User: What surface does this nanobody cover on its target, an EthD domain-containing protein from Herpotrichiellaceae?

Target: MPYITMVAYPDTPTATFDEEYYVHKHLPMVFQQWEMYGLLDWKVIKFDKNPGDSRPYIAASYMTWNSAESFKTATATDSMVLMIEDLKNFSNIEPVFLNGSIIGSR

Starting nanobody: EVQLVESGGGLVQPGGSLRLSCAASGRTFDLVQTGWFRQAPGQEREFVALIASEGSHTDYSDSAKGRFTISRDNAKNTVYLQMNSLKPEDTGVYFCAAVELSYTLRLYWGQGTQVTVSS

Backbone model:
Amino acid sequence: MPYITMVAYPDTPTATFDEEYYVHKHLPMVFQQWEMYGLLDWKVIKFDKNPGDSRPYIAASYMTWNSAESFKTATATDSMVLMIEDLKNFSNIEPVFLNGSIIGSR
Amino acid sequence: EVQLVESGGGLVQPGGSLRLSCAASGRTFDLVQTGWFRQAPGQEREFVALIASEGSHTDYSDSAKGRFTISRDNAKNTVYLQMNSLKPEDTGVYFCAAVELSYTLRLYWGQGTQVTVSS
């Protein structure tokens, strides 16, 4: 069963987020490290900002795994350290990390 | 809120052995892996070994395979690195690292312990 990782970056008054690095450096490196463990694809969403409003999140990535076991295997490798340390190269935000199974689709 | 304290480093002759310990304290139940990295002067830090918190999955660098064994004592919140057949190129500061994976991701480092392999 497909399994989803969502990594969301809260929008706060001091938040910085380098979307070019995230899309062109960080996620390609993540995919290079974890494709062999069953990471199938990734997408990045930049959330719209309403005038006069703050948004809860600046951006999020969605990563699709072929299974929850694949996710567990990949995250138990040294690549996790590499990925966490790379965060400083694009953001000062502590992201929200959520994982789950798809329970419906068309 | 996780603190990692390494011990067991020292001076040893080529061919000798050392056992490193990494004791974790604080809120440790969300840790998903603990491992060892090393750094020689003027070099980038490099991966040595890791063990998943469930204890069944381990991983080693190519240079560590067959010589080093990582293990875990969950009752003591301690991870060990048994290093055998030590070589001069194993010289460096060995850092314990732990990953917390919950609704957040956090990386913790210990202070490092020196390992010196020379005759």

Expert: It covers a largely helical stretch from target Phe71 to Glu85, plus a loop and strand from Glu94 to Phe97. The surface mixes hydrophobic side chains with acidic ones. All structures and effects here are computational, coming from prediction rather than an assay. Numbering is sequential along each chain, not by an antibody scheme.

User: The first round mutates the nanobody's serine 102 to glutamine and threonine 104 to glycine. What happens?

Expert: In CDR3, Ser102 grazes target Phe97 and Thr104 rests against target Glu94. Computed binding goes down. Gln102 finds no stable partner, Gly104 makes little contact, and binder Tyr103 loses its backbone hydrogen bond to target Phe97. Glycine may loosen the loop.

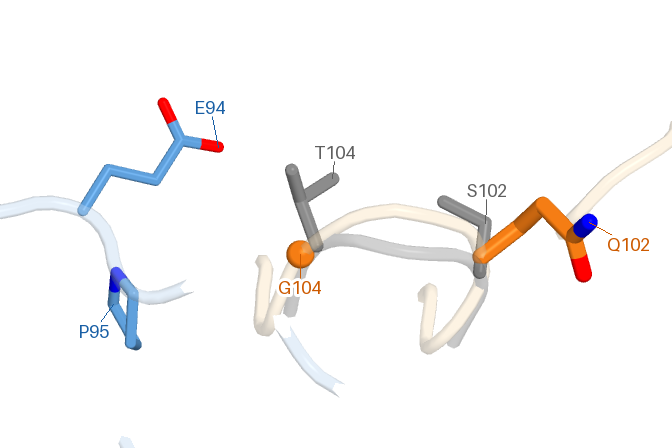
Threonine 104 to glycine and serine 102 to glutamine near target Glu94 and Pro95, with old side chains gray, new ones orange and target residues blue. Dashes in these pictures mark polar contacts in a single prediction; the text goes by what most predictions agree on, which may be fewer bonds.

User: What about serine 102 to valine with leucine 107 to methionine?

Expert: Ser102 skims the surface, while Leu107 in CDR3 covers target Val81, Ile84 and Glu85. The pair underperforms the start in silico. Val102 adds nothing, Met107 misses target Glu85, and the binder's Arg45 loses its salt bridge there. Leucine's shape may fit better.

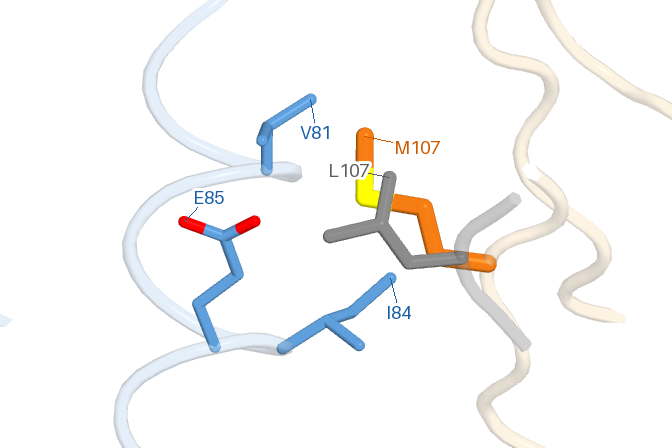
Leucine 107 to methionine, with target Val81, Ile84 and Glu85.

User: And tyrosine 103 to glutamine with leucine 107 to valine?

Expert: Tyr103 bonds to target Phe97 and touches Leu98; Leu107 lies on the target helix. Predicted binding is reduced. Gln103 keeps the backbone bond but loses target Leu98, and Val107 loses target Glu85, perhaps because both are smaller.

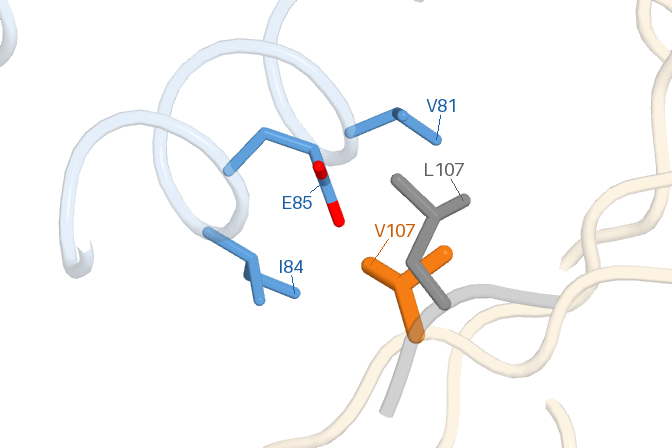
Leucine 107 to valine, with target Val81, Ile84 and Glu85.

User: Histidine 57 to tyrosine with threonine 104 to phenylalanine?

Expert: His57 in CDR2 touches target Ala76, and Thr104 target Glu94. This is predicted to be strongly deleterious. No reliable binding arrangement emerges, so contacts cannot explain why.

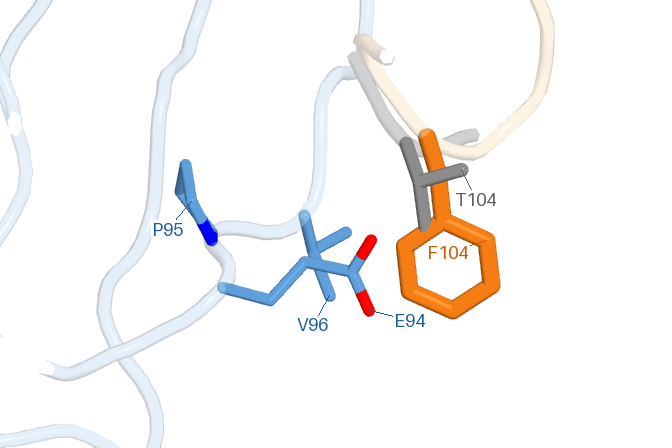
Threonine 104 to phenylalanine, beside target Glu94, Pro95 and Val96.

User: Leucine 105 to isoleucine with arginine 106 to lysine?

Expert: In CDR3, Leu105 sits against target Met80, Ile84 and Phe97, and Arg106 forms a salt bridge with target Glu94. Predicted binding is improved, making this the best design so far. Ile105 trades target Met80 for Val7, and Lys106 keeps the bridge. The binder's His57 and Thr104 gain hydrogen bonds to the target backbone at Ala76 and Pro95, respectively. Isoleucine's branching may seat the loop better against the strands, though neither mutation is isolated.

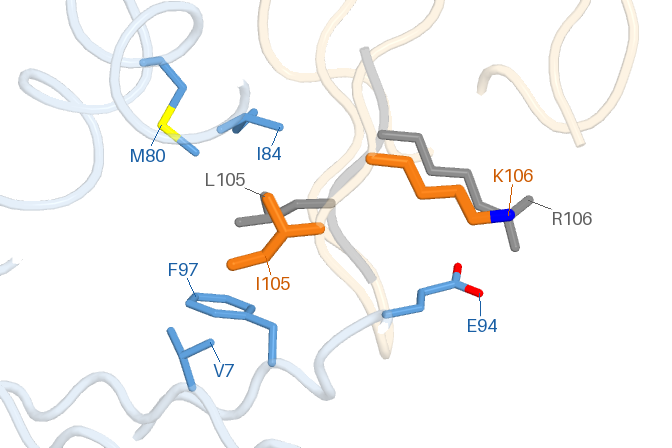
Leucine 105 to isoleucine and arginine 106 to lysine, among target Val7, Met80, Ile84, Glu94 and Phe97.

User: From there, valine 32 to isoleucine with tyrosine 103 to arginine?

Expert: Val32 in CDR1 brushes target Thr75, and Tyr103 pairs its backbone with target Phe97. Computed binding goes up, and both mutations are carried forward. The new residues make the same contacts, while binder Leu101 loses target Thr75, so contacts don't explain the gain. Arginine's charge might suit the acidic surface.

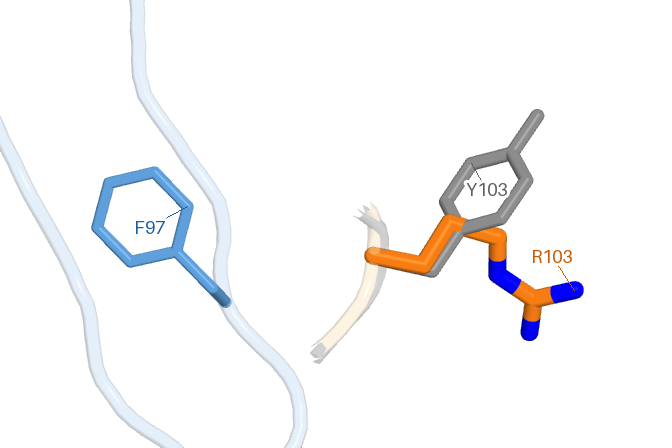
Tyrosine 103 to arginine, beside target Phe97.

User: Threonine 104 to phenylalanine with leucine 107 to lysine?

Expert: Thr104 now hydrogen-bonds to target Glu94 and the Pro95 backbone; Leu107 covers target Val81, Ile84 and Glu85. The pair is expected to hurt greatly, and the complex becomes uncertain. Phenylalanine lacks threonine's hydroxyl and lysine brings charge to a mostly hydrophobic patch, so either could be responsible.

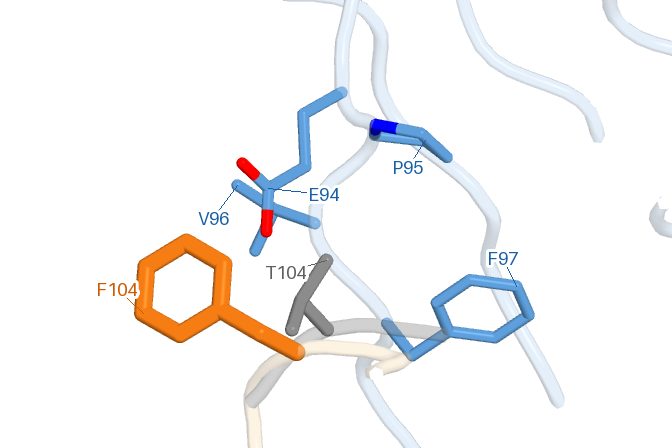
Threonine 104 to phenylalanine, along target Glu94 to Phe97.

User: Leucine 101 to asparagine with arginine 103 to serine?

Expert: Leu101 in CDR3 nestles against target Phe71 and Phe97, and Arg103 holds the backbone bond to the latter. Computed binding goes down sharply, with no dependable placement of the nanobody. Polar asparagine is probably a poor partner for two aromatic rings, though losing arginine may also matter.

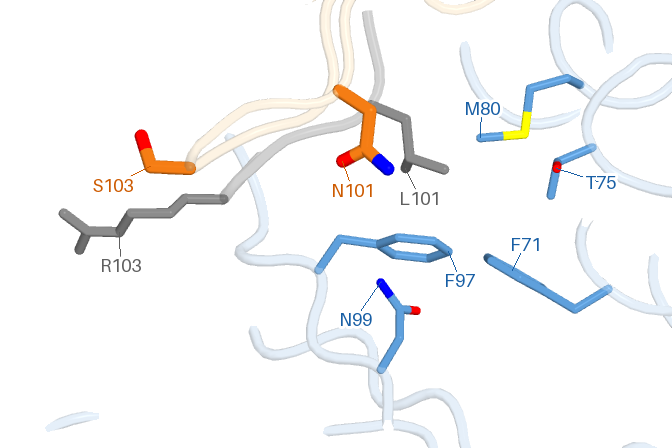
Leucine 101 to asparagine and arginine 103 to serine, near target Phe71, Met80 and Phe97.

User: Leucine 101 to phenylalanine with threonine 104 to tryptophan?

Expert: Leu101 meets those same rings, and Thr104 bonds to target Glu94 and Pro95. Predicted binding is greatly reduced. Phe101 adds target Thr75 and Met80, but Trp104 merely leans on target Glu94. The lost hydrogen bonds, or the extra bulk, may outweigh the added contact.

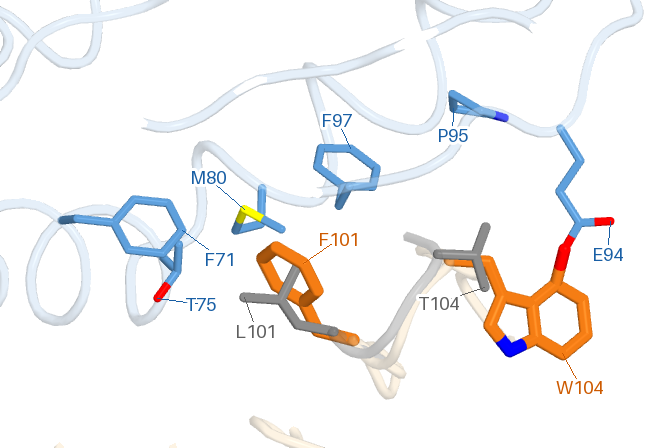
Leucine 101 to phenylalanine and threonine 104 to tryptophan, near target Phe71, Glu94, Pro95 and Phe97.

User: Leucine 50 to proline with arginine 103 to leucine?

Expert: Leu50 in CDR2 lies against target Thr77 and Asp78, while Arg103 bonds to target Phe97. This underperforms badly in silico, leaving no trustworthy structure of the complex. Proline may distort the binder's strand, and a positive charge is lost too.

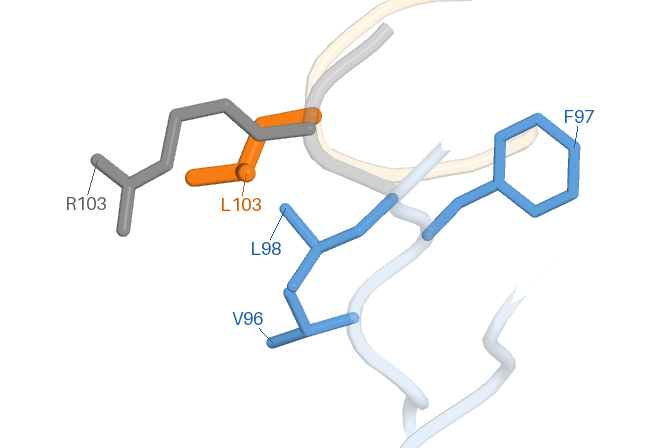
Arginine 103 to leucine, beside target Val96, Phe97 and Leu98.

User: Valine 99 to proline with isoleucine 105 to leucine?

Expert: Val99 in CDR3 touches target Met80 and Ile84; Ile105 touches target Val7, Ile84 and Phe97. The combination is predicted to be strongly deleterious. The nanobody shifts, Pro99 moves onto target Val81, and neither residue reaches target Ile84. Since earlier designs accommodate Leu105, proline's rigid backbone is the likelier cause.

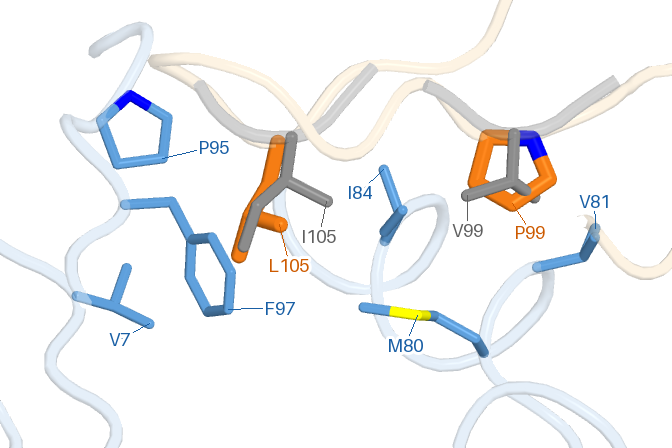
Isoleucine 105 to leucine and valine 99 to proline, among target Val7, Met80, Val81, Ile84 and Phe97.

User: Glutamine 33 to methionine with serine 102 to tyrosine?

Expert: Gln33 in CDR1 hydrogen-bonds to the target backbone at Thr75 and Thr77; Ser102 grazes target Phe97. Predicted binding is essentially unchanged, so neither mutation is kept. Met33 contacts target Ala76, Thr77 and Met80, and Tyr102 contacts target Phe71, Phe97 and Asn99. That packing may just offset the hydrogen bonds lost at binder positions 33 and 103.

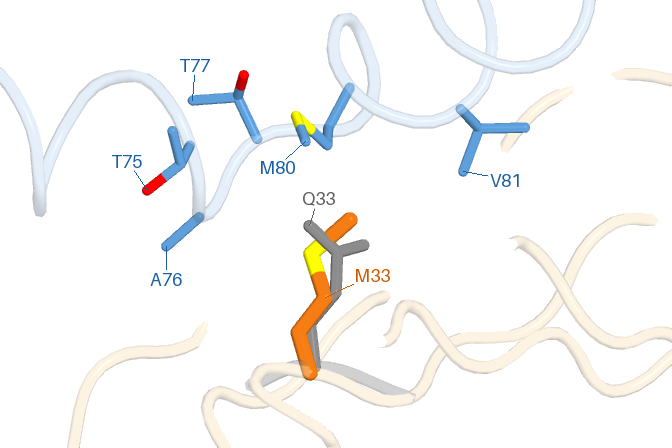
Glutamine 33 to methionine, near target Thr75, Ala76, Thr77 and Met80.

User: Leucine 50 to isoleucine with serine 102 to alanine?

Expert: Leu50 meets target Thr77 and Asp78, and Ser102 hardly reaches target Phe97. This round is predicted to be neutral and is not carried forward. Ile50 keeps only target Thr77 and Ala102 stays peripheral, suggesting that both positions tolerate modest changes.

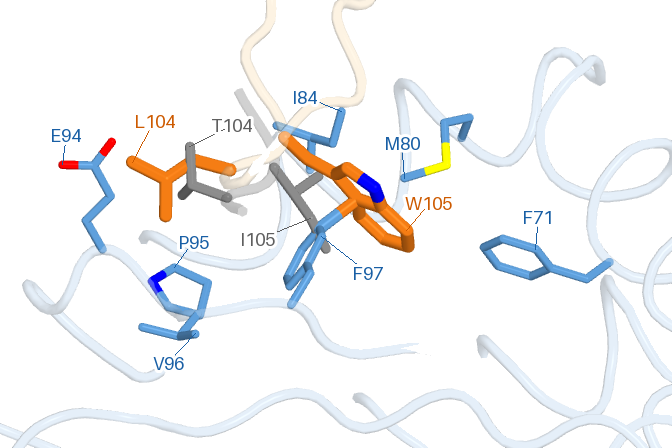
Threonine 104 to leucine and isoleucine 105 to tryptophan.

User: Leucine 50 to isoleucine with leucine 101 to valine?

Expert: That skips a round: threonine 104 to leucine with isoleucine 105 to tryptophan comes before either pairing at position 50, from the same best design so far. Thr104 bonds to target Glu94 and Pro95, and Ile105 fits among target Val7, Ile84 and Phe97. Those mutations are expected to hurt severely, and no credible complex results. Tryptophan may be too large, and leucine cannot replace the hydroxyl.

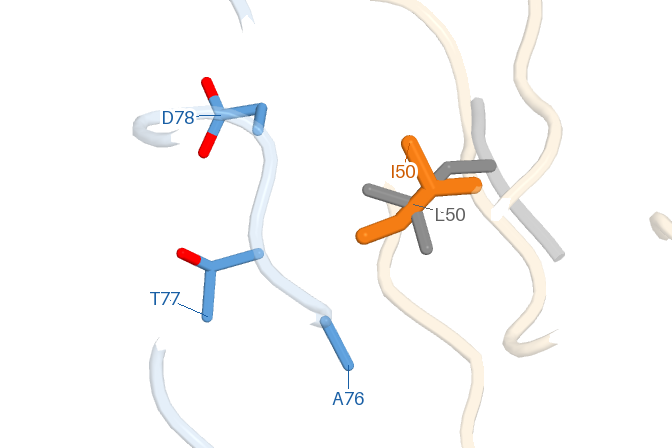
Leucine 50 to isoleucine, from the pairing with alanine 102, beside target Ala76, Thr77 and Asp78.

User: Then what of leucine 50 to isoleucine with leucine 101 to valine?

Expert: Leu50 touches target Thr77 and Asp78, and Leu101 spans target Phe71 and Phe97. Computed binding goes down. Ile50 again loses target Asp78, and Val101 loses target Phe71. Since Ile50 appears tolerated alongside Ala102, valine's shorter reach is the likely cause.

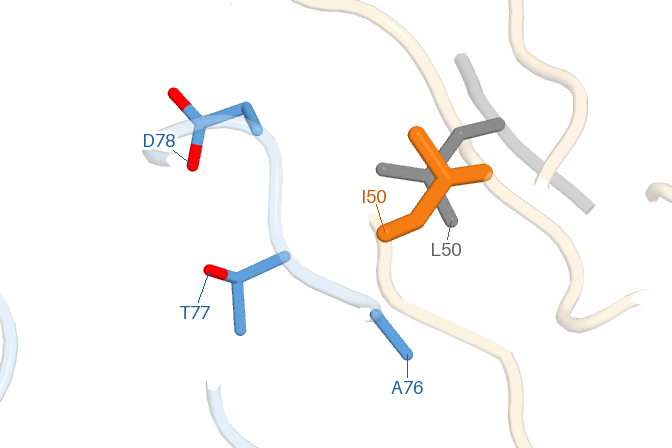
Leucine 50 to isoleucine, with target Ala76, Thr77 and Asp78.

User: Glutamine 33 to tyrosine with serine 102 to glycine?

Expert: Gln33 bonds to the target backbone at Thr75 and Thr77, and Ser102 brushes target Phe97. This outperforms the best design so far in silico and replaces it. Tyr33 covers target Ala76, Thr77 and Met80 while retaining the Thr77 bond. Gly102 stays peripheral, and binder Leu101 gains target Thr75 and Met80, although some contact with target Asp78 and Glu94 is lost. Tyrosine may help by combining packing with a hydrogen bond, and glycine may let the loop settle.

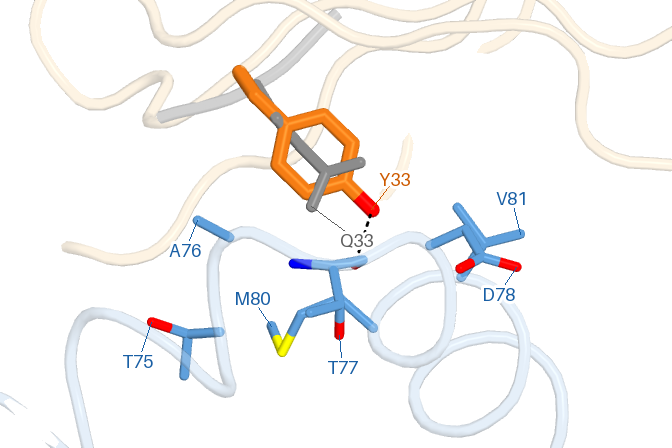
Glutamine 33 to tyrosine, near target Thr75, Ala76, Thr77 and Met80.

User: Tyrosine 33 to alanine with leucine 101 to phenylalanine?

Expert: Tyr33 covers target Ala76, Thr77 and Met80; Leu101 meets target Phe71, Thr75, Met80 and Phe97. Predicted binding is sharply reduced. Ala33 retains only target Ala76, Phe101 gains no partners, and the binder's His57, Arg103 and Trp109 lose hydrogen bonds. A gap at one position and crowding at the other could both contribute.

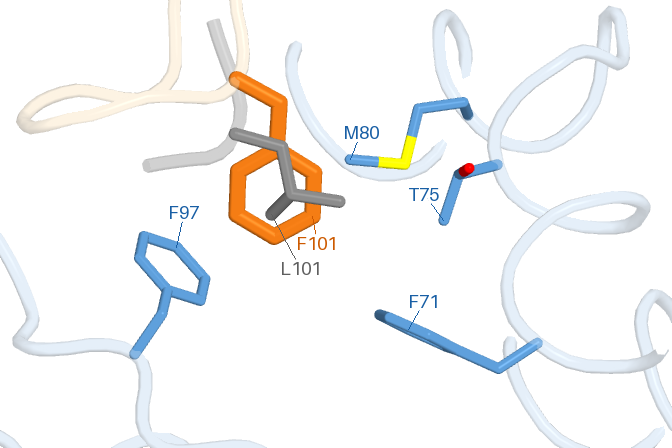
Leucine 101 to phenylalanine, among target Phe71, Thr75, Met80 and Phe97.

User: Leucine 101 to serine with arginine 103 to valine?

Expert: Leu101 fills that same patch, and Arg103 bonds to target Phe97. Computed binding goes far down, and the nanobody's placement is uncertain. Small, polar serine probably leaves the patch uncovered, though valine may share the blame.

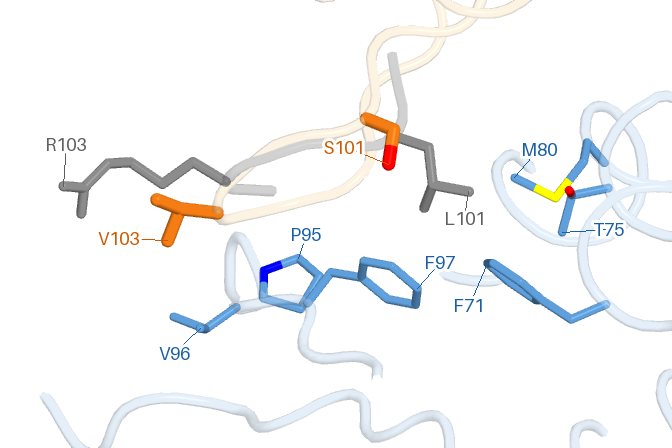
Leucine 101 to serine and arginine 103 to valine, overlaid on the earlier design's pose near target Phe71, Met80 and Phe97.

User: Which design is best overall, and what does this target want?

Expert: The best design is: EVQLVESGGGLVQPGGSLRLSCAASGRTFDLIYTGWFRQAPGQEREFVALIASEGSHTDYSDSAKGRFTISRDNAKNTVYLQMNSLKPEDTGVYFCAAVELGRTIKLYWGQGTQVTVSS

It carries Ile32, Tyr33, Gly102, Arg103, Ile105 and Lys106. Its predicted binding is greatly improved over the start, with a confidently modelled interface.

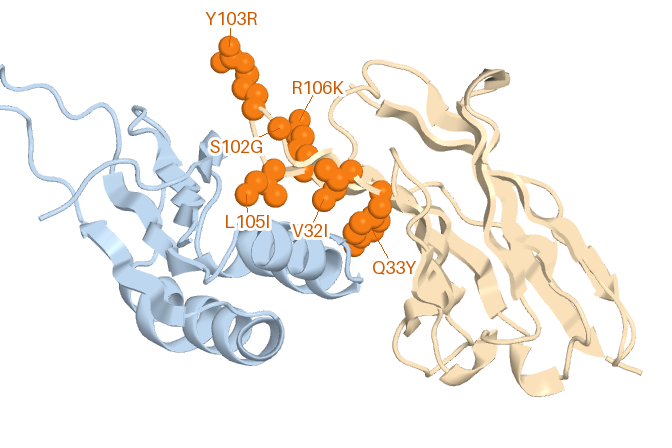
The final complex, with the target pale blue, the binder pale orange and side chains that differ from the start as orange spheres.

The predictions favor medium-sized aliphatic residues in CDR3, namely Val99, Leu101, Ile105 and Leu107, over the target's Val7, Phe71, Met80, Val81, Ile84 and Phe97. Around them, they favor hydrogen bonds to the target backbone from binder Tyr33, His57, Thr104 and the main chain of Arg103. Binder Arg45 and Lys106 supply positive partners for target Glu85 and Glu94.

Because mutations come in pairs, individual preferences remain inferences. On the binder, the predictions argue against polar, shorter or aromatic residues at 101, glycine or bulky hydrophobics at 104, tryptophan at 105, replacing Leu107, shrinking Tyr33 to alanine, and proline at 50 or 99.